Improving a nanobody against a stress-response A/B barrel domain, one variant at a time

Target, a stress-response A/B barrel domain-containing protein from leotiomyceta: MSLTHTVLFQFKADVDSNDVKETCKGFLNLKDQCIHPTSNNPYIISVKGGKDNSPEGMQNGITHGFVLTFNSAEDRDYYVKSDSAHHAFVAKVGGFLEKVIVVDFEDGVY
Starting binder, a nanobody of 114 residues: QVQLVESGGGLVQAGGSLRLSCAASGSLSRFFIMGWYRQAPGKQRELVAAIVSEVTKVYADSVKGRFTLSRDNAKNTVYLQMNSLKPEDTAVYYCNVLRGLQYWGQGTQVTVSS

Here is the predicted structure of the unmutated complex.
Amino acid sequence: MSLTHTVLFQFKADVDSNDVKETCKGFLNLKDQCIHPTSNNPYIISVKGGKDNSPEGMQNGITHGFVLTFNSAEDRDYYVKSDSAHHAFVAKVGGFLEKVIVVDFEDGVY
Amino acid sequence: QVQLVESGGGLVQAGGSLRLSCAASGSLSRFFIMGWYRQAPGKQRELVAAIVSEVTKVYADSVKGRFTLSRDNAKNTVYLQMNSLKPEDTAVYYCNVLRGLQYWGQGTQVTVSS
């Protein structure tokens, strides 16, 4: 059953715009960089994300959103707990962030 | 609420060693990042070493082989052993935790003289 991994960032207001752009590119590049140790292949189905442009004013400080799709909870668990490319990215960009919100779901499970 | 207390900074000659400690208040059972950043005068804060997702240690390229990060889970404390120190390691070192919100310590000065 596919799993949706939703990650919302609030970048600190004083972070340089080039650092924000490179962070976003780095996140999208995880699709190619995250390799499953069993298959030795990429395992993230898709990575989409970008800068908030909602006119509704309900962002609560969030500036950017990213949505990842995995084939399974097991692949998501590997990504979160073990994947070294993911963890290197988190360490690199963590200092730019005020807030991170993560919500995961399987479509149609309530 | 997380509070972080750093210790172990100081003045040392090039080639010397220091050990930094960071104790987290309360029980810190889960985090995305726990570790050390540094900021030299006129520069942006940069990663030094961190534990990511409680398992993966990540080091900045400039400190690999010289700095070692370790954790004492019973004390909610991380340590940074800094060996073969260079003048360019001079900075304020900040303990950091990211777990939904970002938490920083007050900073501890490390000064490496030539």
């Amino acid at each position: 059953m596919s799993l949706t991994h939703t990650v919302l960032f609030q970048f600190k207001a004083d972070v340089d715009s080039n650092d924000v752009k490179e962070t976003c590119k780095g996140f999208l590049n995880l699709k190619d960089q995250c390799i499953h140790p069993t298959s030795n292949n990429p395992y993230i189905i898709s990575v989409k994300g970008g800068k908030d442009n909602s006119p509704e004013g309900m962002q609560n400080g969030i500036t950017h959103g990213f949505v990842l799709t995995f084939n399974s909870a097991e692949d998501r668990d590997y990504y979160v707990k073990s994947d070294s490319a993911h963890h290197a990215f988190v360490a690199k960009v963590g200092g730019f962030l005020e807030k991170v919100i993560v919500v995961d779901f399987e479509d149609g499970v309530y | 609420q997380v509070q972080l207390v750093e210790s172990g900074g100081g003045l040392v000659q090039a080639g010397g060693s220091l050990r930094l400690s960071c104790a987290a208040s309360g029980s810190l059972s889960r985090f995305f990042i726990m570790g050390w950043y540094r900021q030299a005068p006129g520069k942006q804060r940069e990663l030094v070493a961190a534990i990511v997702s409680e398992v993966t240690k990540v080091y900045a390229d400039s400190v690999k082989g010289r700095f070692t990060l370790s954790r004492d889970n019973a004390k909610n404390t991380v340590y940074l052993q800094m060996n073969s120190l260079k003048p360019e390691d001079t900075a304020v070192y900040y303990c950091n935790v990211l777990r939904g919100l970002q938490y920083w310590g007050q900073g501890t000065q490390v000064t490496v003289s030539s």

Every contact and every outcome described here is a structure prediction model's view of the interface, not a laboratory result, and whether any of these designs really binds is unknown. Residues are numbered sequentially along each chain, so the nanobody numbers do not follow an antibody numbering scheme.

The site on the target is built mainly from a helical stretch running from V80 to G95, together with L97 in a loop and the strand residues E98, K99 and V100. It mixes greasy surface (V90, A91, V100) with polar or charged side chains (H87, K81, E98, K99) and exposed backbone around G94 and G95.

In the starting model, the nanobody's CDR1 residues F32 and I33 rest on the target's V90. From CDR2, V52 sits among H87, V90 and A91, the S53 side chain hydrogen-bonds to the backbone of V80, T56 hydrogen-bonds to H87, and V58 covers A88 and A91. In CDR3, L98 meets V100, L101 lies on K99, and G100 and Q102 pair backbone to backbone with V100 and E98. The framework adds Y37, L47 and W104 near A91 and G95, while R45 lies close to the target's K12, which carries the same charge. This is the first working design; a variant replaces it only when its predicted binding is better.

The first variant is V52Q + T56L, two CDR2 mutations. V52 nestles against the target's H87, V90 and A91, and T56 hydrogen-bonds to H87. Together they are predicted to diminish binding by a large margin, and the working design stays as it is. The model finds no dependable placement for either new side chain. A likely reason is swapped character: Q52 puts a polar group beside greasy V90 and A91, while L56 cannot hydrogen-bond to H87. The two effects cannot be separated.

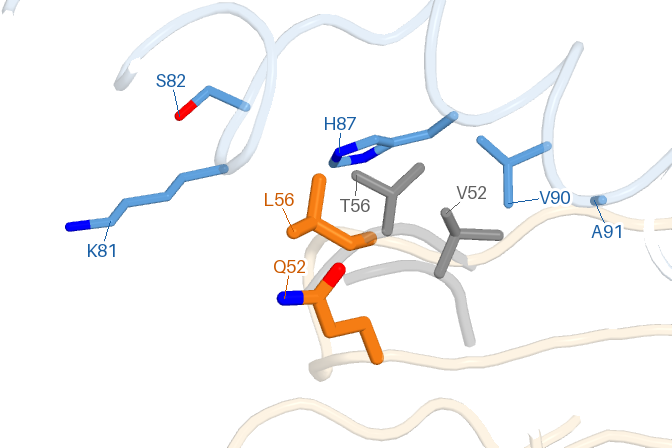
V52Q + T56L laid onto the earlier design's pose, with the old side chains in gray, the new ones in orange and the target's K81, S82, H87, V90 and A91 in blue. Throughout, dashed lines are the polar contacts of just the one model drawn; the text goes by what most predictions agree on, which may be fewer bonds.

Next comes V52Y alone, at the same CDR2 position facing H87, V90 and A91. Tyrosine keeps a greasy ring but is much larger than valine and carries a hydroxyl. The variant is predicted to diminish binding, and the working design is unchanged. Y52 has no reliably modelled position, so there are no new contacts to read. Its bulk is the likeliest problem, since the valine it replaces already touches three target residues.

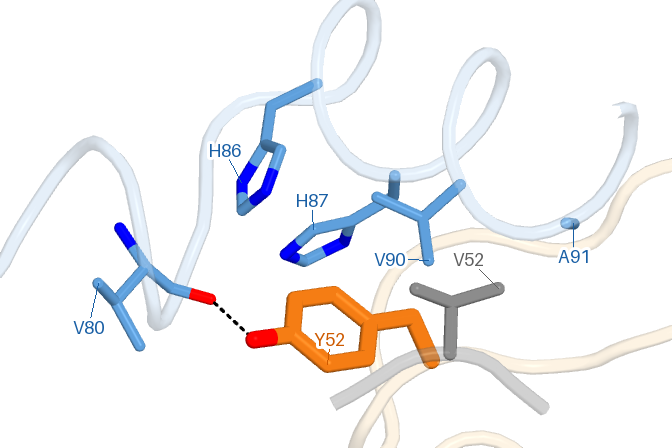
V52Y in CDR2, shown with the target's V80, H86, H87, V90 and A91.

S53N + V58D changes two other CDR2 residues. The S53 side chain hydrogen-bonds to the backbone of the target's V80 and touches H87; V58 covers A88 and A91. The pair is predicted to diminish binding, so neither mutation is kept. Neither new residue is placed with confidence. D58 would set a negative charge against two alanines, which probably costs something, but the share owed to S53N is unknown.

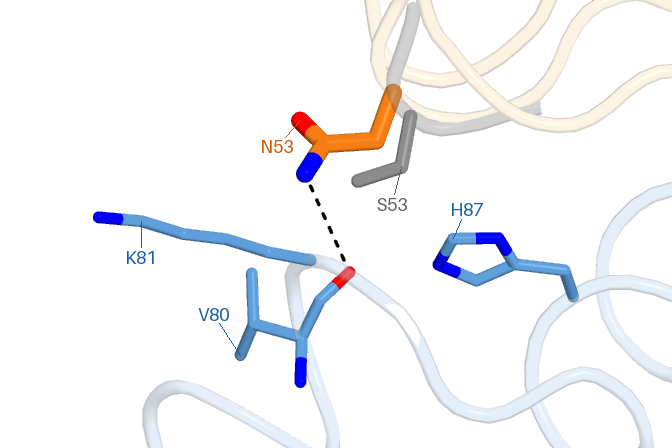
S53N in CDR2, shown with the target's V80, K81 and H87.

L98I + L101R moves to CDR3. L98 lies against the target's V100, and L101 against K99. Predicted binding falls by a large margin, and the working design stands. The modelled loop gives no trustworthy contacts for I98 or R101. One plausible cause is charge, because R101 would bring a positive group up to the positive K99. L98I is a milder change of shape, though its effect is not isolated.

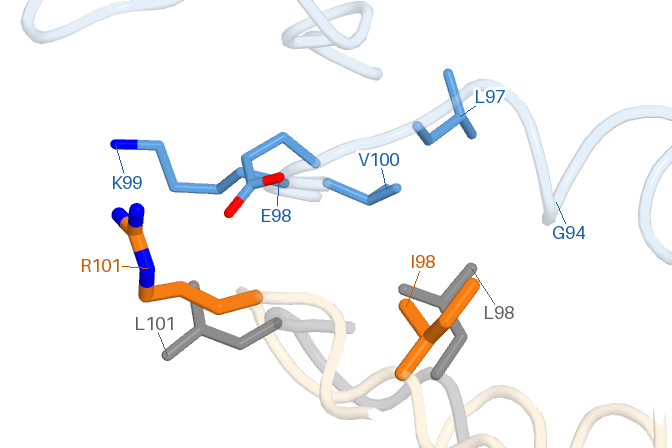
L98I + L101R in CDR3, shown with the target's G94, L97, E98, K99 and V100.

Q102N shortens one CDR3 side chain while keeping its amide. Q102 hydrogen-bonds through that side chain to the backbone of the target's G94 and L97, and its own backbone pairs with that of E98. The mutation is predicted to boost binding, and N102 joins the working design. The listed contacts are the same before and after, so they do not explain the gain. At most, the shorter side chain may do the same job with less flexibility.

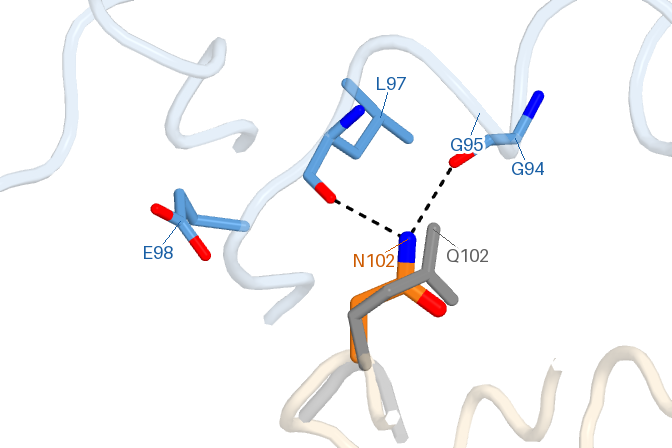
Q102N in CDR3, shown with the target's G94, G95, L97 and E98.

V52I + N102F pairs a slightly larger greasy residue in CDR2 with an aromatic one in CDR3. V52 touches H87, V90 and A91; N102 holds the backbone of G94 and L97 and pairs with E98. The combination is predicted to diminish binding by a large margin, and N102 stays. Neither new side chain settles into a dependable position. The result cannot say which mutation does the damage, or whether the two only fail together.

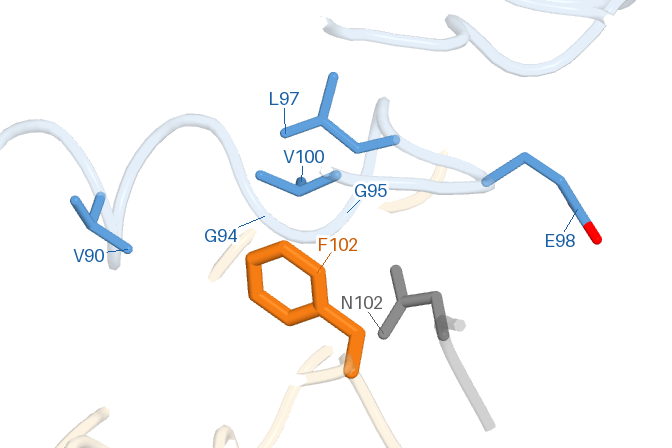
N102F in CDR3, shown with the target's V90, G94, G95, L97, E98 and V100.

N102F appears again, now beside a CDR1 mutation: I33L + N102F. I33 rests on the target's V90, and N102 has the backbone contacts just described. This time predicted binding improves, and both mutations are carried forward. L33 reaches A91 as well as V90. F102 gives up the side-chain hydrogen bonds but spreads over G94, L97, E98 and V100, while its backbone pairing with E98 remains. Broader greasy contact is a reasonable explanation, though credit cannot be divided between the two.

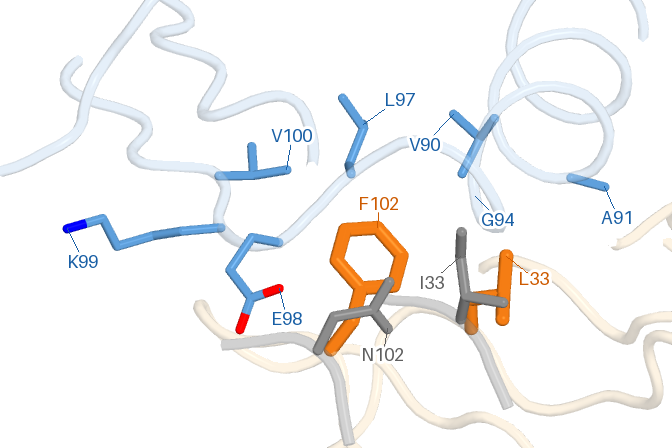
I33L + N102F, shown with the target's V90, A91, G94, L97, E98, K99 and V100.

V52K returns to the CDR2 position, where V52 now touches the target's H87 and V90. Lysine is long and positively charged. The prediction is a large loss of binding, and valine remains. No stable arrangement emerges for K52. The likely difficulty is placing a charge next to greasy V90, with no negatively charged target residue among the contacts to reward it.

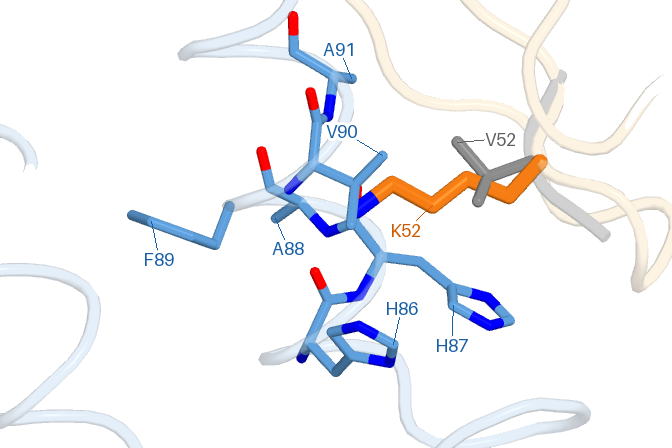
V52K laid onto the earlier design's pose, shown with the target's H86, H87, A88, F89, V90 and A91.

G100L + L101I alters neighboring CDR3 residues. G100 pairs backbone to backbone with the target's V100, and L101 lies on K99. The variant is predicted to diminish binding, so both original residues stay. Yet L100 still pairs with V100 and I101 still covers K99, so the listed contacts do not account for the loss. Replacing glycine, the smallest and most flexible residue, may strain the loop, but that remains a guess.

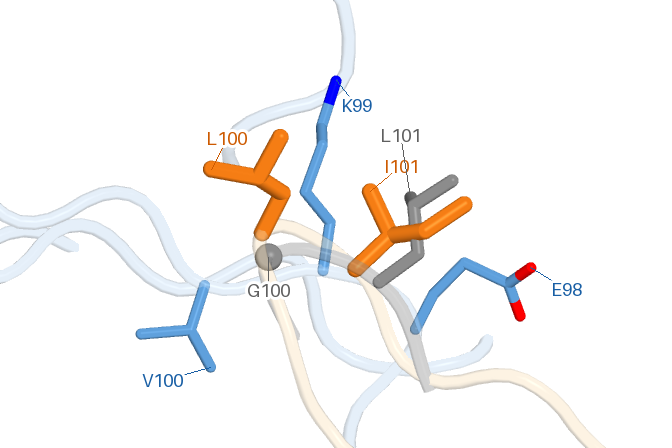
G100L + L101I in CDR3, shown with the target's E98, K99 and V100.

F32Y adds a single hydroxyl to a CDR1 ring. F32 lies across the target's V80, H86 and V90. The mutation is predicted to boost binding, and Y32 enters the working design. The tyrosine side chain now hydrogen-bonds to the backbone of V80 while its ring still covers V80 and V90; the H86 contact drops away. A new polar contact made without giving up the aromatic ring is the probable benefit.

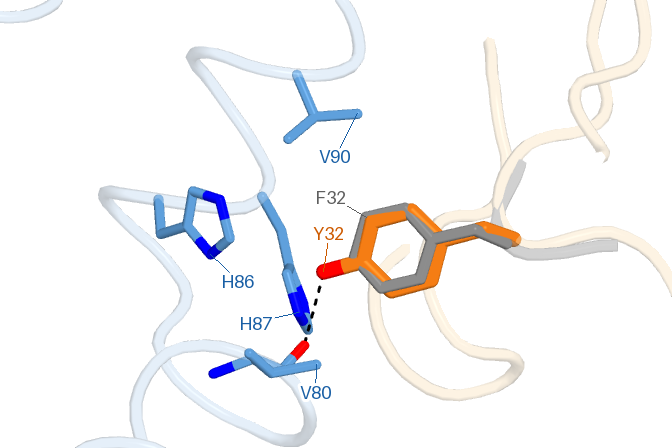
F32Y in CDR1, shown with the target's V80, H86, H87 and V90.

A50L enlarges a small CDR2 residue. A50 only grazes the target's A91. Leucine offers more greasy surface, but it needs more space. Predicted binding drops by a large margin, and alanine is retained. The model gives no settled position for L50. Size is the simplest explanation, since leucine is just as nonpolar as alanine and differs mainly in bulk.

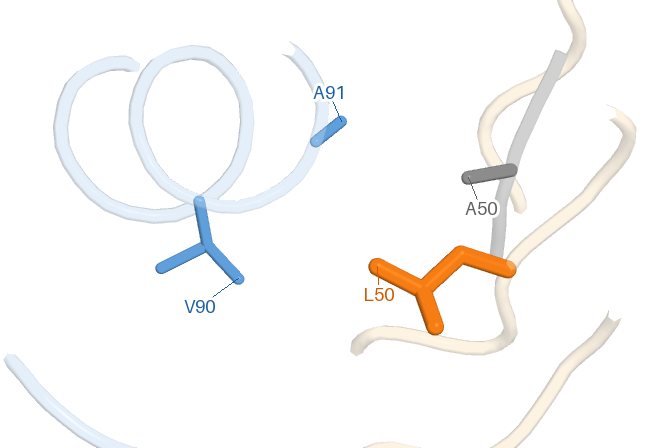
A50L in CDR2, shown with the target's V90 and A91.

Y32F + V58Y takes the hydroxyl off residue 32 again and enlarges residue 58. Y32 hydrogen-bonds to the backbone of the target's V80 and covers V80 and V90; V58 sits on A88 and A91. The pair is predicted to diminish binding by a large margin, so the working design is kept. F32 touches H86 and V90 without the hydrogen bond, while Y58 keeps A88 and A91 and adds K92. The lost hydrogen bond probably contributes, but the extra contact at position 58 brings no visible compensation, and the shares are not separated.

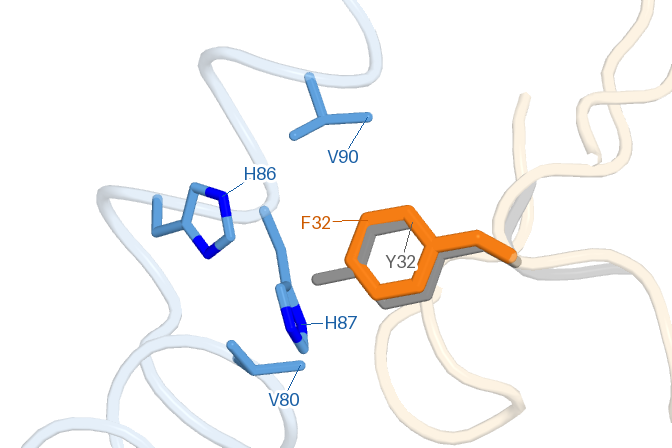
Y32F in CDR1, shown with the target's V80, H86, H87 and V90.

F102Y puts a hydroxyl on the CDR3 ring that covers the target's G94, L97, E98 and V100. Predicted binding stays about the same, and F102 is retained. Y102 repeats every listed contact, including the backbone pairing with E98, and L33 additionally reaches A91. The new hydroxyl finds no recorded partner, which fits the flat result.

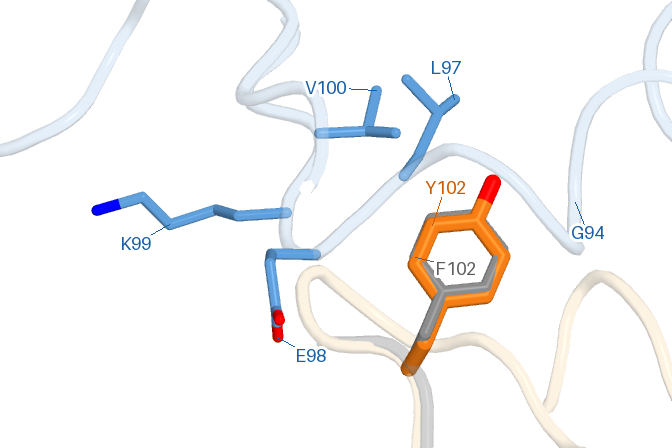
F102Y in CDR3, shown with the target's G94, L97, E98, K99 and V100.

V52N tests a polar residue close to valine in size, where V52 touches the target's H87 and V90. It is predicted to diminish binding by a large margin, and valine stays. N52 is not modelled in any dependable position. Because the size changes little, the loss points to polarity: an amide is probably a poor neighbor for V90.

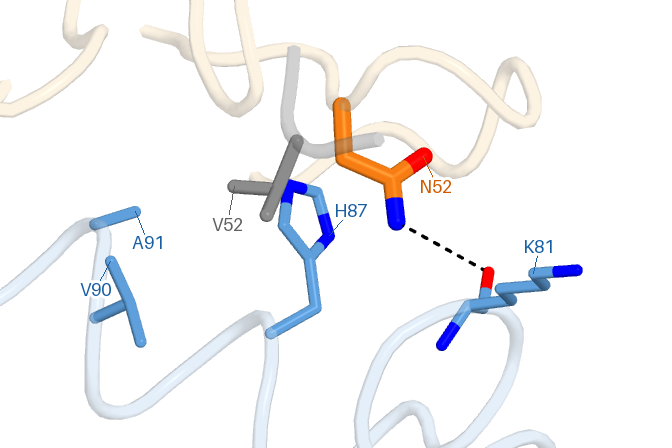
V52N in CDR2, shown with the target's K81, H87, V90 and A91.

L101F + F102I swaps the character of two adjacent CDR3 positions, moving the aromatic ring from 102 to 101. L101 lies on the target's K99; F102 spreads over G94, L97, E98 and V100. The variant is predicted to boost binding, and both mutations are adopted. F101 keeps K99, I102 touches only L97 and E98 but retains the backbone pairing, and L98 gains contact with V100. An aromatic ring can sit well against a lysine's charge, which may help, though the two mutations are not tested apart.

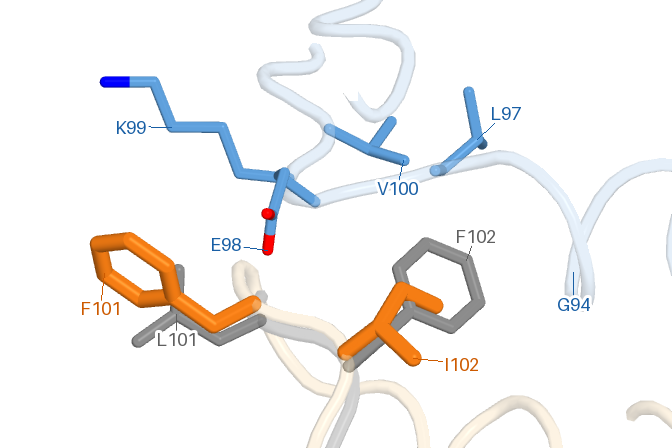
L101F + F102I in CDR3, shown with the target's G94, L97, E98, K99 and V100.

Y32N + V52T removes the CDR1 ring and makes the CDR2 valine more polar. Y32 hydrogen-bonds to the backbone of the target's V80 and covers V80 and V90; V52 touches H87, V90 and A91. Predicted binding falls by a large margin, and the working design holds. T52 keeps all of valine's contacts and gains a hydrogen bond to H87, but T56 loses its own to the same histidine. N32 has no steady contact, and S53 lets go of K81. Losing the ring is a likely cost, with the part played by V52T unresolved.

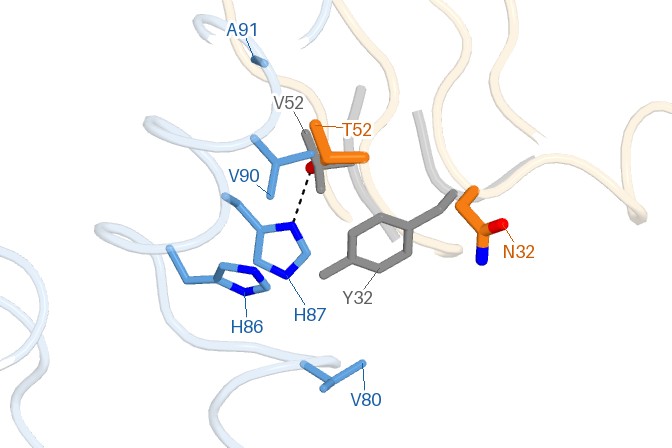
Y32N + V52T, shown with the target's V80, H86, H87, V90 and A91.

Y32W + V55Q tries a larger ring in CDR1 and a polar residue in CDR2. Y32 makes the contacts just described, while V55 only brushes the target's K81 and H87. The pair is predicted to diminish binding by a large margin and is set aside. W32 finds no lasting contact, Q55 grazes K81 and S82, and S53 again loses K81. Tryptophan is probably too large to take tyrosine's place here, although V55Q may also contribute.

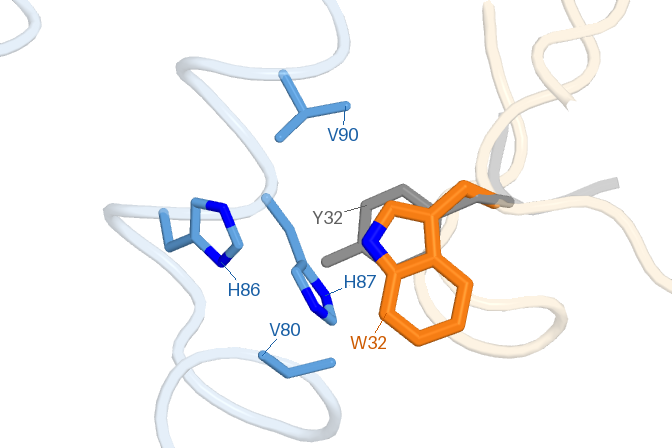
Y32W in CDR1, shown with the target's V80, H86, H87 and V90.

Y32N alone isolates one half of an earlier pair. Y32 still hydrogen-bonds to the backbone of the target's V80 and covers V80 and V90. By itself, the mutation is predicted to diminish binding by a large margin, and tyrosine stays. N32 only skims V90. S53 shifts its hydrogen bond from the backbone of K81 to that of V80, and L33 picks up G94. Asparagine is polar but has no ring, so the missing aromatic surface is the likely reason.

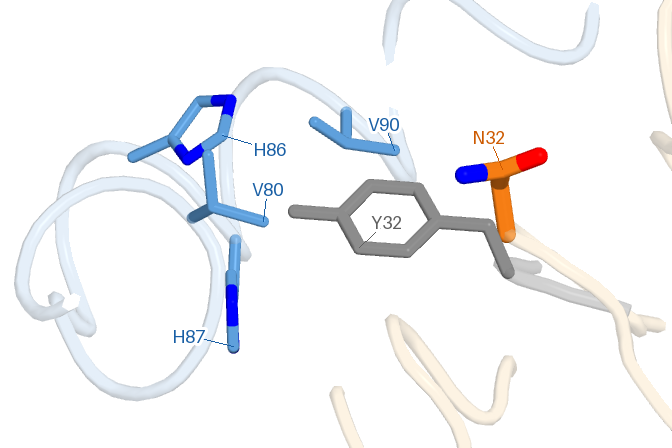
Y32N in CDR1, shown with the target's V80, H86, H87 and V90.

F101Y adds a hydroxyl to the CDR3 ring resting on the target's K99. The predicted effect is neutral, and F101 is kept. Y101 covers K99 just as phenylalanine does. The ring appears to do the work, with the hydroxyl adding nothing visible.

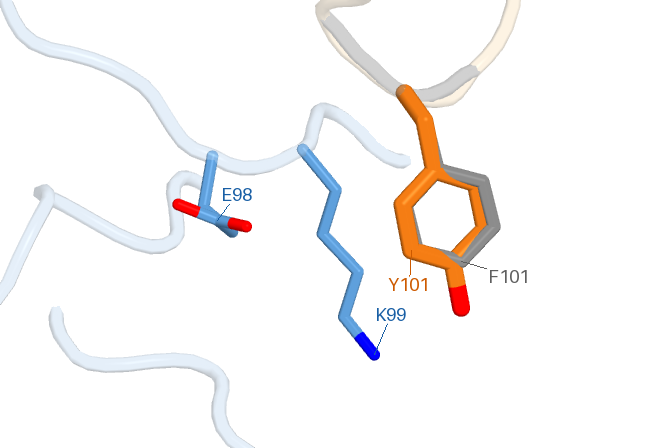
F101Y in CDR3, shown with the target's E98 and K99.

With all variants compared, the best design is the one carrying I33L, F32Y, L101F and Q102I relative to the start, and its predicted binding is far better than the starting nanobody's.

Best design: QVQLVESGGGLVQAGGSLRLSCAASGSLSRFYLMGWYRQAPGKQRELVAAIVSEVTKVYADSVKGRFTLSRDNAKNTVYLQMNSLKPEDTAVYYCNVLRGFIYWGQGTQVTVSS

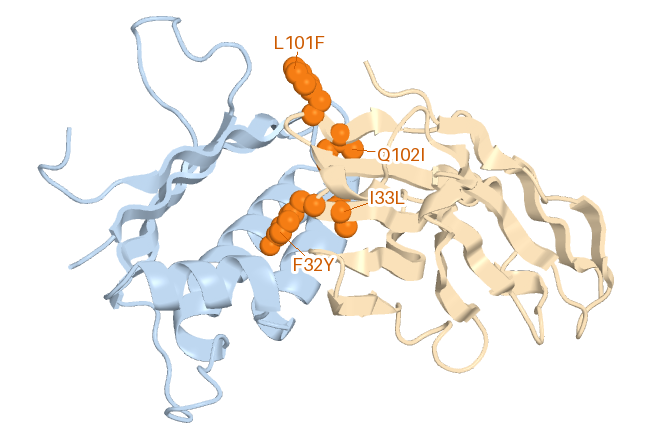
The whole complex, with the target in pale blue, the binder in pale orange and the side chains that differ from the start as orange spheres.

What does this target want from a binder? The predictions favor a compact, greasy CDR2 over the helix. Position 52, facing H87, V90 and A91, favors valine: every replacement tried there comes with a loss. Tyrosine, lysine and asparagine fail alone, while glutamine, isoleucine and threonine fail in company, so their own effects are less certain. Position 50 favors a residue as small as alanine. At 58, valine covers A88 and A91, and neither aspartate nor tyrosine helps in the pairs tested. S53 and T56 supply hydrogen bonds to the backbone of K81 and to H87, and are best left alone on present evidence.

In CDR1, position 32 favors a tyrosine, which joins an aromatic ring to a hydrogen bond with the backbone of V80. Asparagine loses the ring, and tryptophan seems too large, though it is tested only beside another mutation. Leucine at 33 suits V90, with its benefit seen only in combination.

In CDR3, position 101 favors an aromatic ring over K99, and phenylalanine and tyrosine score as equals; an arginine there is a doubtful choice because of its matching charge. Position 102 is more tolerant, accepting asparagine, phenylalanine, tyrosine or isoleucine in the right setting while its backbone pairs with E98. Glycine at 100, which pairs with V100, is prudent to keep, as is L98 beside that same valine.

What to avoid, then, is charge or extra bulk against V90 and A91, and the loss of the ring at 32. More contacts do not guarantee a better prediction, and a pair of mutations shows only what the pair does.